The target is bacterial cysteinyl-tRNA synthetase.

Target sequence: MTSAPLAVEVDGQRFTFADGWRVLKYDDSRFHRNQFQSFAGGSKAVDAVALSPAGECWLIEVKDYRRNRRSKAGSVFSEVAGKVRATLAGLATARLQANDPDERDFCQQAMRANVLRIALHLDQPDHPSHLFKQIIDPRTAVTQLRHELHAVDPHALCYGTGVAIARLPWRVEPAPKKERQ

Starting minibinder sequence: SLKEKEAKVIKLNKEWKEVEANHENPDKDTVAEAEKIIAKQEKLALSHPDFPMILSDYKSLLEFLREVVAAQ

Computed backbone of the complex, before any changes:
Amino acid sequence: MTSAPLAVEVDGQRFTFADGWRVLKYDDSRFHRNQFQSFAGGSKAVDAVALSPAGECWLIEVKDYRRNRRSKAGSVFSEVAGKVRATLAGLATARLQANDPDERDFCQQAMRANVLRIALHLDQPDHPSHLFKQIIDPRTAVTQLRHELHAVDPHALCYGTGVAIARLPWRVEPAPKKERQ
Amino acid sequence: SLKEKEAKVIKLNKEWKEVEANHENPDKDTVAEAEKIIAKQEKLALSHPDFPMILSDYKSLLEFLREVVAAQ
Repeated sequence: MTSAPLAVEVDGQRFTFADGWRVLKYDDSRFHRNQFQSFAGGSKAVDAVALSPAGECWLIEVKDYRRNRRSKAGSVFSEVAGKVRATLAGLATARLQANDPDERDFCQQAMRANVLRIALHLDQPDHPSHLFKQIIDPRTAVTQLRHELHAVDPHALCYGTGVAIARLPWRVEPAPKKERQ
Repeated sequence: SLKEKEAKVIKLNKEWKEVEANHENPDKDTVAEAEKIIAKQEKLALSHPDFPMILSDYKSLLEFLREVVAAQ
């Protein structure tokens, strides 16, 4: 019997991980949705949590502004940092309080990690308007993200679709469209 | 006029590219130029739906630049 690749889908992108990884679509987890999301007036979450065989706990956020217009002013990087903080609080709680035993075990392993790593998958329109042909410069984006997250991961990654990143430890590709039923 | 405001925004966005190019090794002049560009954009007060978000992105970079320069 062949096993399926380890994968999660986020906003039309499929993230595929090698053997020995574990991955959870964290914002869709039973713990987050049923037990933690309403805590303290509303708790945020990153899209996915991935655990490497080397003991890394990766928090992965996807922002796809090609499909979803930004609707408010505010720092994208501060927003991501807030989701990271809330996810860490959630993982620390879930390792003890998740009702689902598989999610509880996952979060226990996450909280035994040797290092926390952050990845922001950021997609922007090629030309947001004739006035604002500037997209957030990818170099300044990674620098600002690392600044916001220096207490968590001073080596945080910021990248987008179609950028070949030799150091990215997983594969990202467009998710297959569902067949019509 | 709206066309005159738009031309000024385009010019300021081109000037912003130099701020972005210097973000890894900023100095006090980099910070001063970023402040000047943001102040000029704010005075134009465009009602374009993307303007508040773009201005917020500029202000985020300015805050980073200030912190880096202050730590030197």

All structures and binding effects described here are computed rather than measured.

## Trial 1: D57F

The starting design is the first template, the running best against which a trial is judged. Its Asp57 forms a salt bridge with target Arg70 and touches target Ile136. What does D57F do to binding?

Prediction: It greatly impairs binding. The variant cannot be placed reliably on the target. In this template, a phenyl ring may not make up for the lost charge pair.

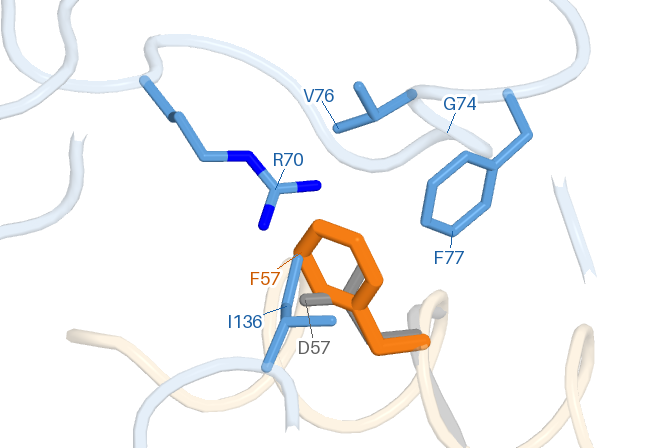
D57F laid onto the template's pose near target Arg70, Val76, Phe77 and Ile136, with the old side chain gray, the new one orange and target residues blue. Throughout, dashed lines are the polar contacts of just the one model drawn; the text goes by what most predictions agree on, which may be fewer bonds.

## Trial 2: A32K+I54A

Binder Ala32, in helix 2, has no stable target contact, while Ile54, in helix 3, rests against target Phe132. Is the A32K+I54A variant a tighter or a looser binder than the template?

Prediction: Much looser, with no dependable binding mode. Trimming the hydrophobic side chain beside Phe132 is a plausible cause, though the two substitutions are not separated.

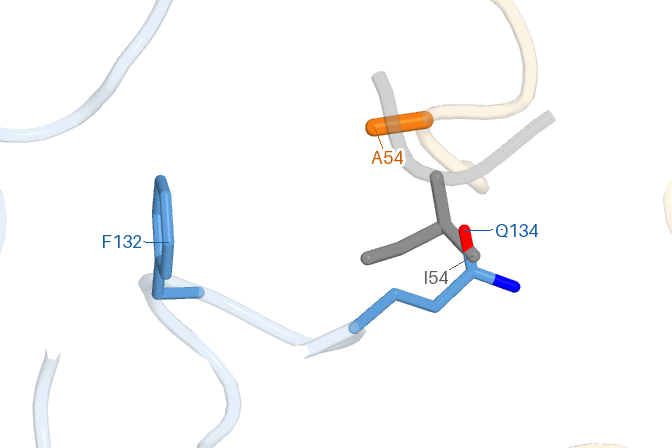
I54A beside target Phe132 and Gln134.

## Trial 3: S1G

Ser1, at the binder's N-terminus, makes no lasting contact with the target. Could you say whether S1G improves affinity?

Prediction: No, affinity is about the same, and the template stays. Glycine does not engage the target either, which probably explains the indifference.

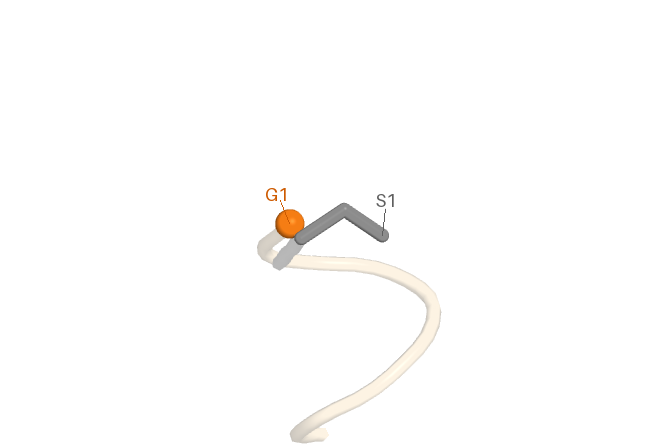
S1G, with no target residue near enough to draw.

## Trial 4: K43A+H48D

Binder Lys43, in helix 2, has no regular target partner, while His48, in the following loop, lies against target Leu131 and Phe132. Does K43A+H48D impair binding?

Prediction: Yes, severely. No trustworthy complex emerges. Position 48 is the likelier cause because it touches the target, but this pair alone cannot establish that.

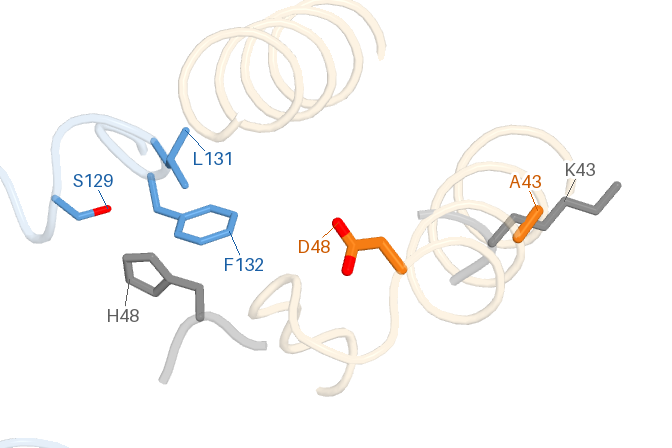
K43A+H48D laid onto the template's pose, with target Ser129, Leu131 and Phe132.

## Trial 5: H48D

Binder His48, the neighbor of target Leu131 and Phe132, now changes alone. What does H48D do to binding?

Prediction: It sharply weakens binding. The binder's placement is again uncertain, so H48D is enough to do the damage without K43A. This template may depend on the histidine ring meeting those hydrophobic residues, a job that suits a short carboxylate poorly.

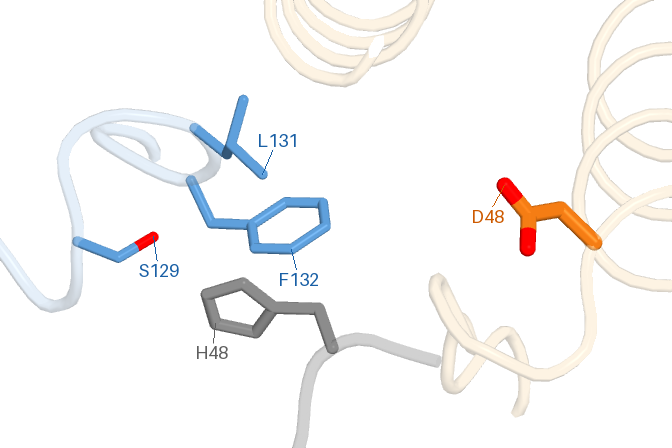
H48D overlaid on the template's pose near target Ser129, Leu131 and Phe132.

## Trial 6: F64N

Phe64, in binder helix 3, lies across Thr143, Gln144 and His147 of a target helix. Does F64N make a tighter or a looser binder?

Prediction: Far looser, with no well-defined bound arrangement. Small, polar asparagine probably cannot cover the helical surface that the aromatic ring buries.

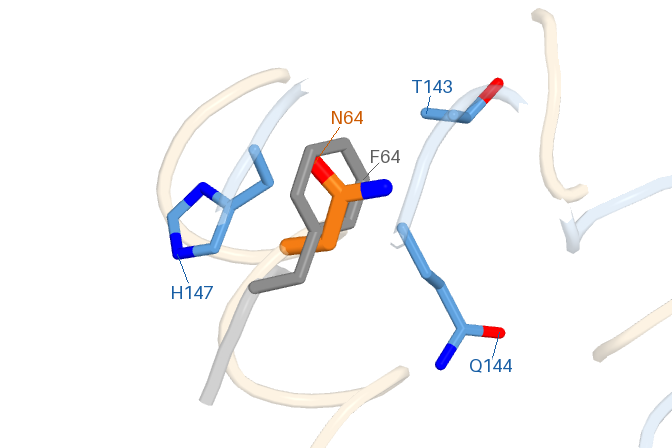
F64N facing target Thr143, Gln144 and His147.

## Trial 7: H48D+D57F

Binder His48 touches target Leu131 and Phe132, and binder Asp57 meets target Arg70 and Ile136. Can you tell whether H48D+D57F improves affinity?

Prediction: No, affinity drops steeply, and the binder finds no reliable position. Each substitution harms this template alone, and neither rescues the other.

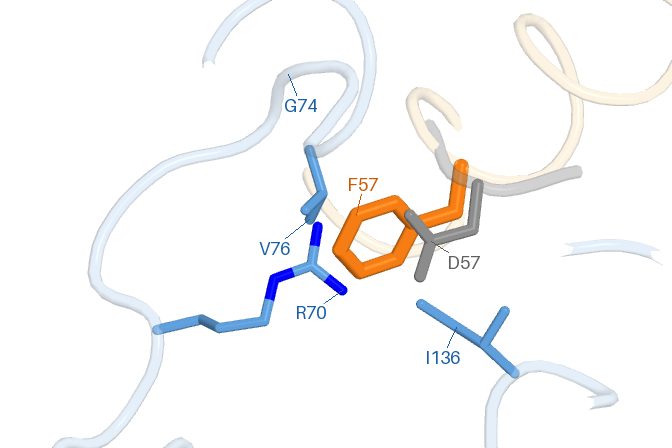
D57F from the double variant, laid onto the template's pose near target Arg70, Val76 and Ile136.

## Trial 8: F51Y+Y58I

In binder helix 3, Phe51 presses against target Phe132, while Tyr58 has no consistent target contact. Does F51Y+Y58I impair binding?

Prediction: Yes, greatly. The model settles on no convincing complex. An added hydroxyl may be costly to bury near Phe132, or replacing Tyr58 may disturb the binder's own packing. The trial cannot distinguish these possibilities.

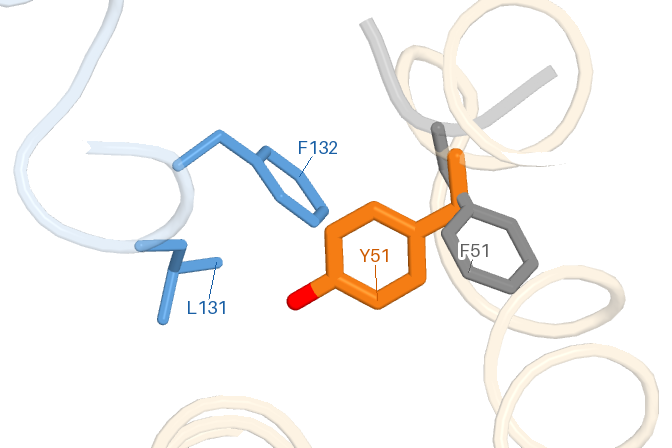
F51Y overlaid on the template's pose beside target Leu131 and Phe132.

## Trial 9: S60R

Ser60, in binder helix 3, only grazes target Ser75 and Gln144. What does S60R do to binding?

Prediction: It impairs binding, so the starting design remains the template. Arg60 contacts target Ser75 and forms a salt bridge with target Glu148, and binder Met53 picks up target Ile135. However, binder His48, Met53 and Ser56 lose target Leu131, Lys72 and Ala73, respectively. Accommodating the long arginine may cost more than its salt bridge returns.

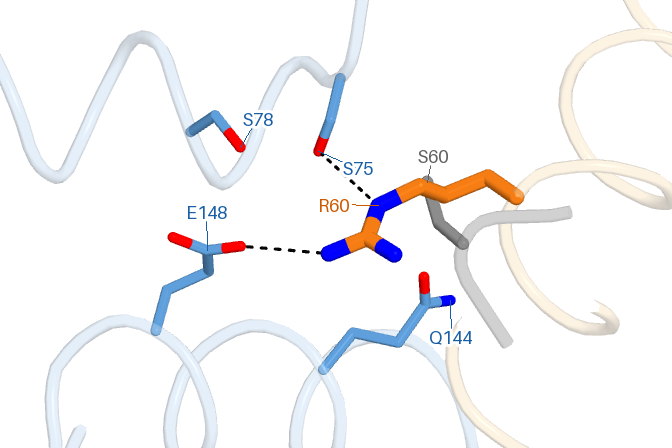
S60R among target Ser75, Ser78, Gln144 and Glu148.

## Trial 10: E33L

Glu33, in binder helix 2, has no sustained contact with the target. Is the E33L variant a tighter or a looser binder than the template?

Prediction: Much tighter, and it becomes the template. Leu33 does not engage the target either. Elsewhere, binder His48 gains a hydrogen bond to target Ser129, and binder Met53 reaches target Tyr65 and Arg69 while leaving Lys72. Binder Asp50 loses target Phe132, and binder Ser56 loses target Ala73.

Leucine favors helices and might steady the binder or adjust how its helices sit together, but no direct contact explains the gain.

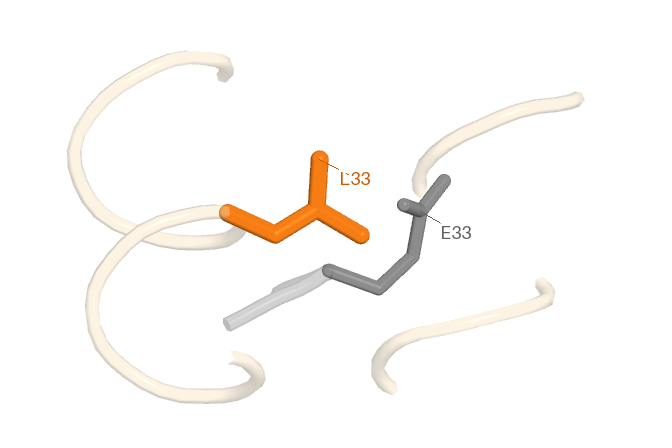
E33L, with no target residue within drawing range.

## Trial 11: D57F+Y58K

In the new template, binder Asp57 touches target Ile136 but shows no salt bridge to Arg70. Binder Tyr58 still lacks a stable target partner. Could you say whether D57F+Y58K improves affinity?

Prediction: Yes, affinity improves, and both substitutions join E33L in the template. Phe57 nestles among target Tyr65, Arg70, Val76, Phe77 and Ile136. Lys58 makes no lasting target contact, and binder Met53 gives up target Ile136.

The ring plausibly fills a largely hydrophobic pocket, now with no salt bridge to sacrifice. Yet D57F alone is strongly disfavored in the starting design, so its value appears to depend on E33L, Y58K or both.

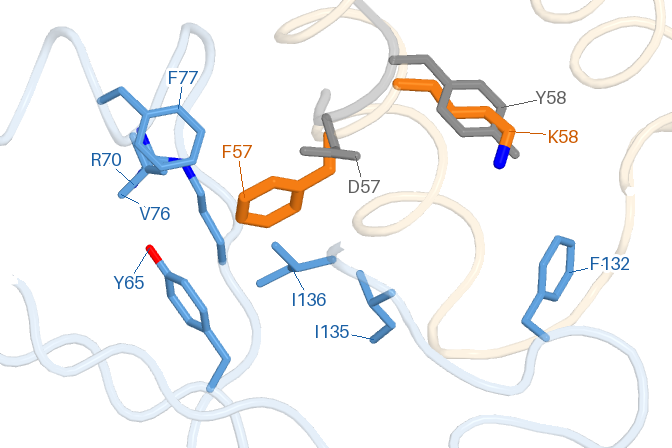
D57F+Y58K with target Tyr65, Arg70, Val76, Phe77 and Ile136.

## Trial 12: H48D+E67K

Binder His48 now rests against target Ser129. Glu67, in binder helix 3, hydrogen-bonds to target His147 and lies near the like-charged target Glu148. Does H48D+E67K impair binding?

Prediction: No, binding is essentially intact, and the template is retained. Asp48 hydrogen-bonds to target Ser129 and touches Phe132, Lys67 forms a salt bridge with target Glu148, and binder Asp50 gains a hydrogen bond to the Ser129 backbone. Meanwhile, binder Glu6, Ile10 and Phe57 lose target His130, Leu131 and Tyr65, respectively.

Aspartate may be tolerable here because position 48 now has a polar partner, although help from E67K cannot be excluded.

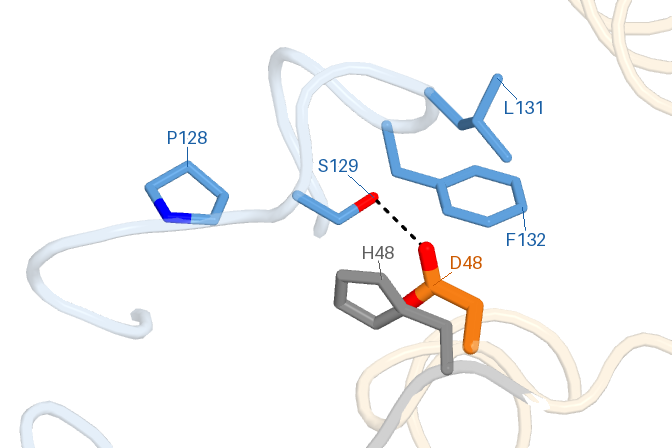
H48D near target Pro128, Ser129, Leu131 and Phe132.

## Trial 13: E63K

Glu63, in binder helix 3, has no persistent target contact. What does E63K do to binding?

Prediction: It leaves binding about the same and is not carried forward. Lys63 hydrogen-bonds to target Ser78 and forms a salt bridge with Glu148, while the backbone of binder Leu61 gains a hydrogen bond to target Gln144. These polar interactions may only repay the cost of displacing water.

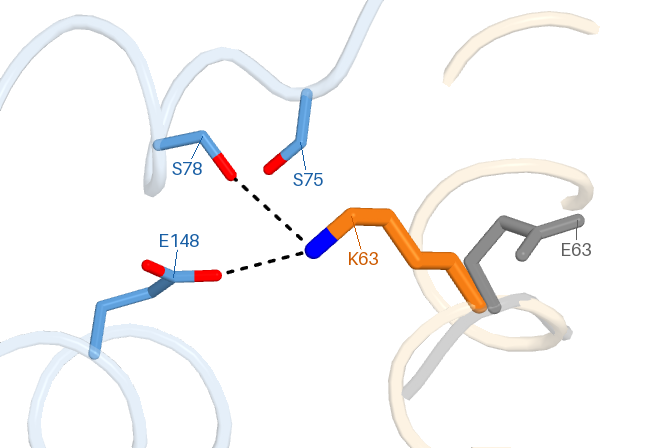
E63K near target Ser75, Ser78 and Glu148.

## Trial 14: E67K

Binder Glu67, hydrogen-bonded to target His147 and close to target Glu148, now changes alone. Does E67K make a tighter or a looser binder?

Prediction: Neither. Modelled affinity roughly matches the template, which stays. Lys67 leans on His147 and forms a salt bridge with Glu148. Turning repulsion into attraction may be offset by the lost hydrogen bond or muted by solvent.

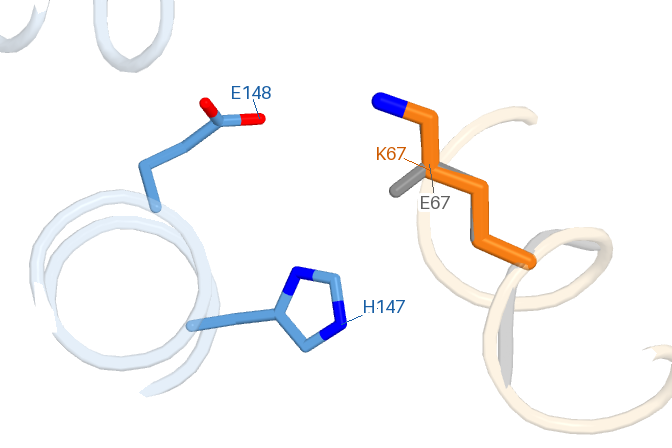
E67K beside target His147 and Glu148.

## Trial 15: N13L+M53W

Asn13, in binder helix 1, hydrogen-bonds to the backbone of target Leu131 and touches Phe132. Met53, in binder helix 3, fits among target Tyr65, Arg69, Arg70 and Ile135. Can you tell whether N13L+M53W improves affinity?

Prediction: No, affinity falls sharply, and no credible bound structure results. Leucine's side chain cannot supply the hydrogen bond, and rigid tryptophan may crowd a space that suits flexible methionine. Either or both could be responsible.

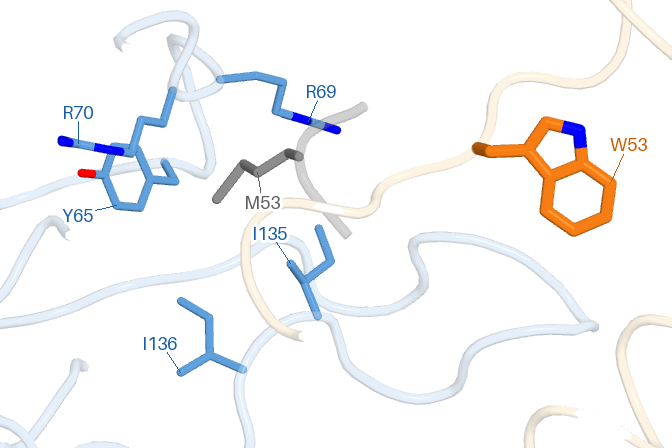
M53W laid onto the template's pose among target Tyr65, Arg69, Arg70, Ile135 and Ile136.

## Trial 16: Q41G

Gln41, in binder helix 2, just brushes target Phe132. Does Q41G impair binding?

Prediction: No, binding is about the same, and the template stands. Gly41 has no stable target contact, and binder Glu6 loses its hydrogen bond to target His130. Both interactions seem to contribute little.

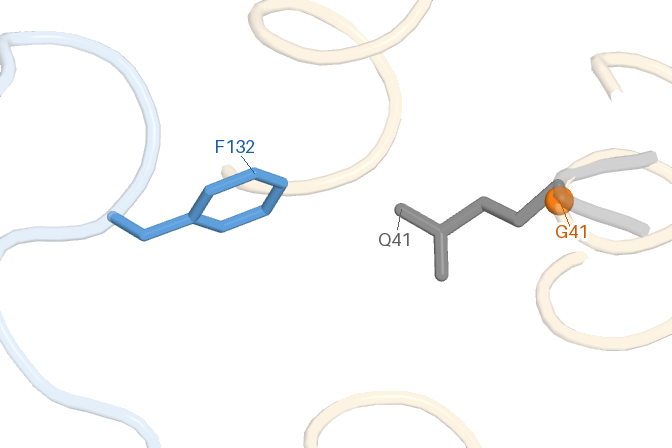
Q41G near target Phe132.

## What the predictions favor

The best design is E33L+D57F+Y58K. It has a confidently modelled interface and is predicted to bind far better than the starting design.

Final sequence: SLKEKEAKVIKLNKEWKEVEANHENPDKDTVALAEKIIAKQEKLALSHPDFPMILSFKKSLLEFLREVVAAQ

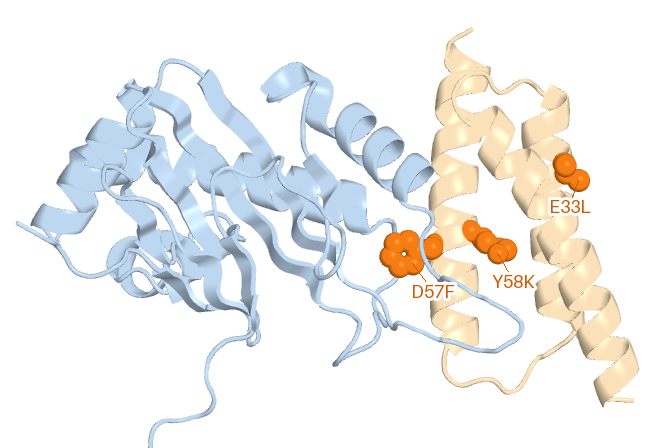
The final complex, with the target pale blue, the binder pale orange and side chains that differ from the start as orange spheres.

The predictions favor a hydrophobic face along binder helix 3. Met53 and Phe57 occupy the target region around Tyr65, Arg70, Val76, Phe77, Ile135 and Ile136, while Ile54 meets target Phe132 and Ile135. Binder Leu61 and the aromatic Phe64 cover the target helix from Thr140 to His147, and position 60 does better with a small serine than with arginine. Phe57 is favored only in the company of Leu33 and Lys58, and Leu33 brings a large predicted gain by itself from outside the interface.

On binder helix 1, nonpolar Val9 and Ile10 and the hydrogen-bonding Asn13 hold the target loop at Leu131 and Phe132, while His23 hydrogen-bonds to target Thr143. No trial isolates their contributions.

The predictions argue against making position 64 small and polar, and against the pairs A32K+I54A, F51Y+Y58I and N13L+M53W. Histidine is the safer choice at position 48, where tolerance of aspartate depends on context. New salt bridges to target Glu148 bring no predicted gain, so the better prospect is to preserve the hydrophobic fit and reassess substitutions whenever the template changes.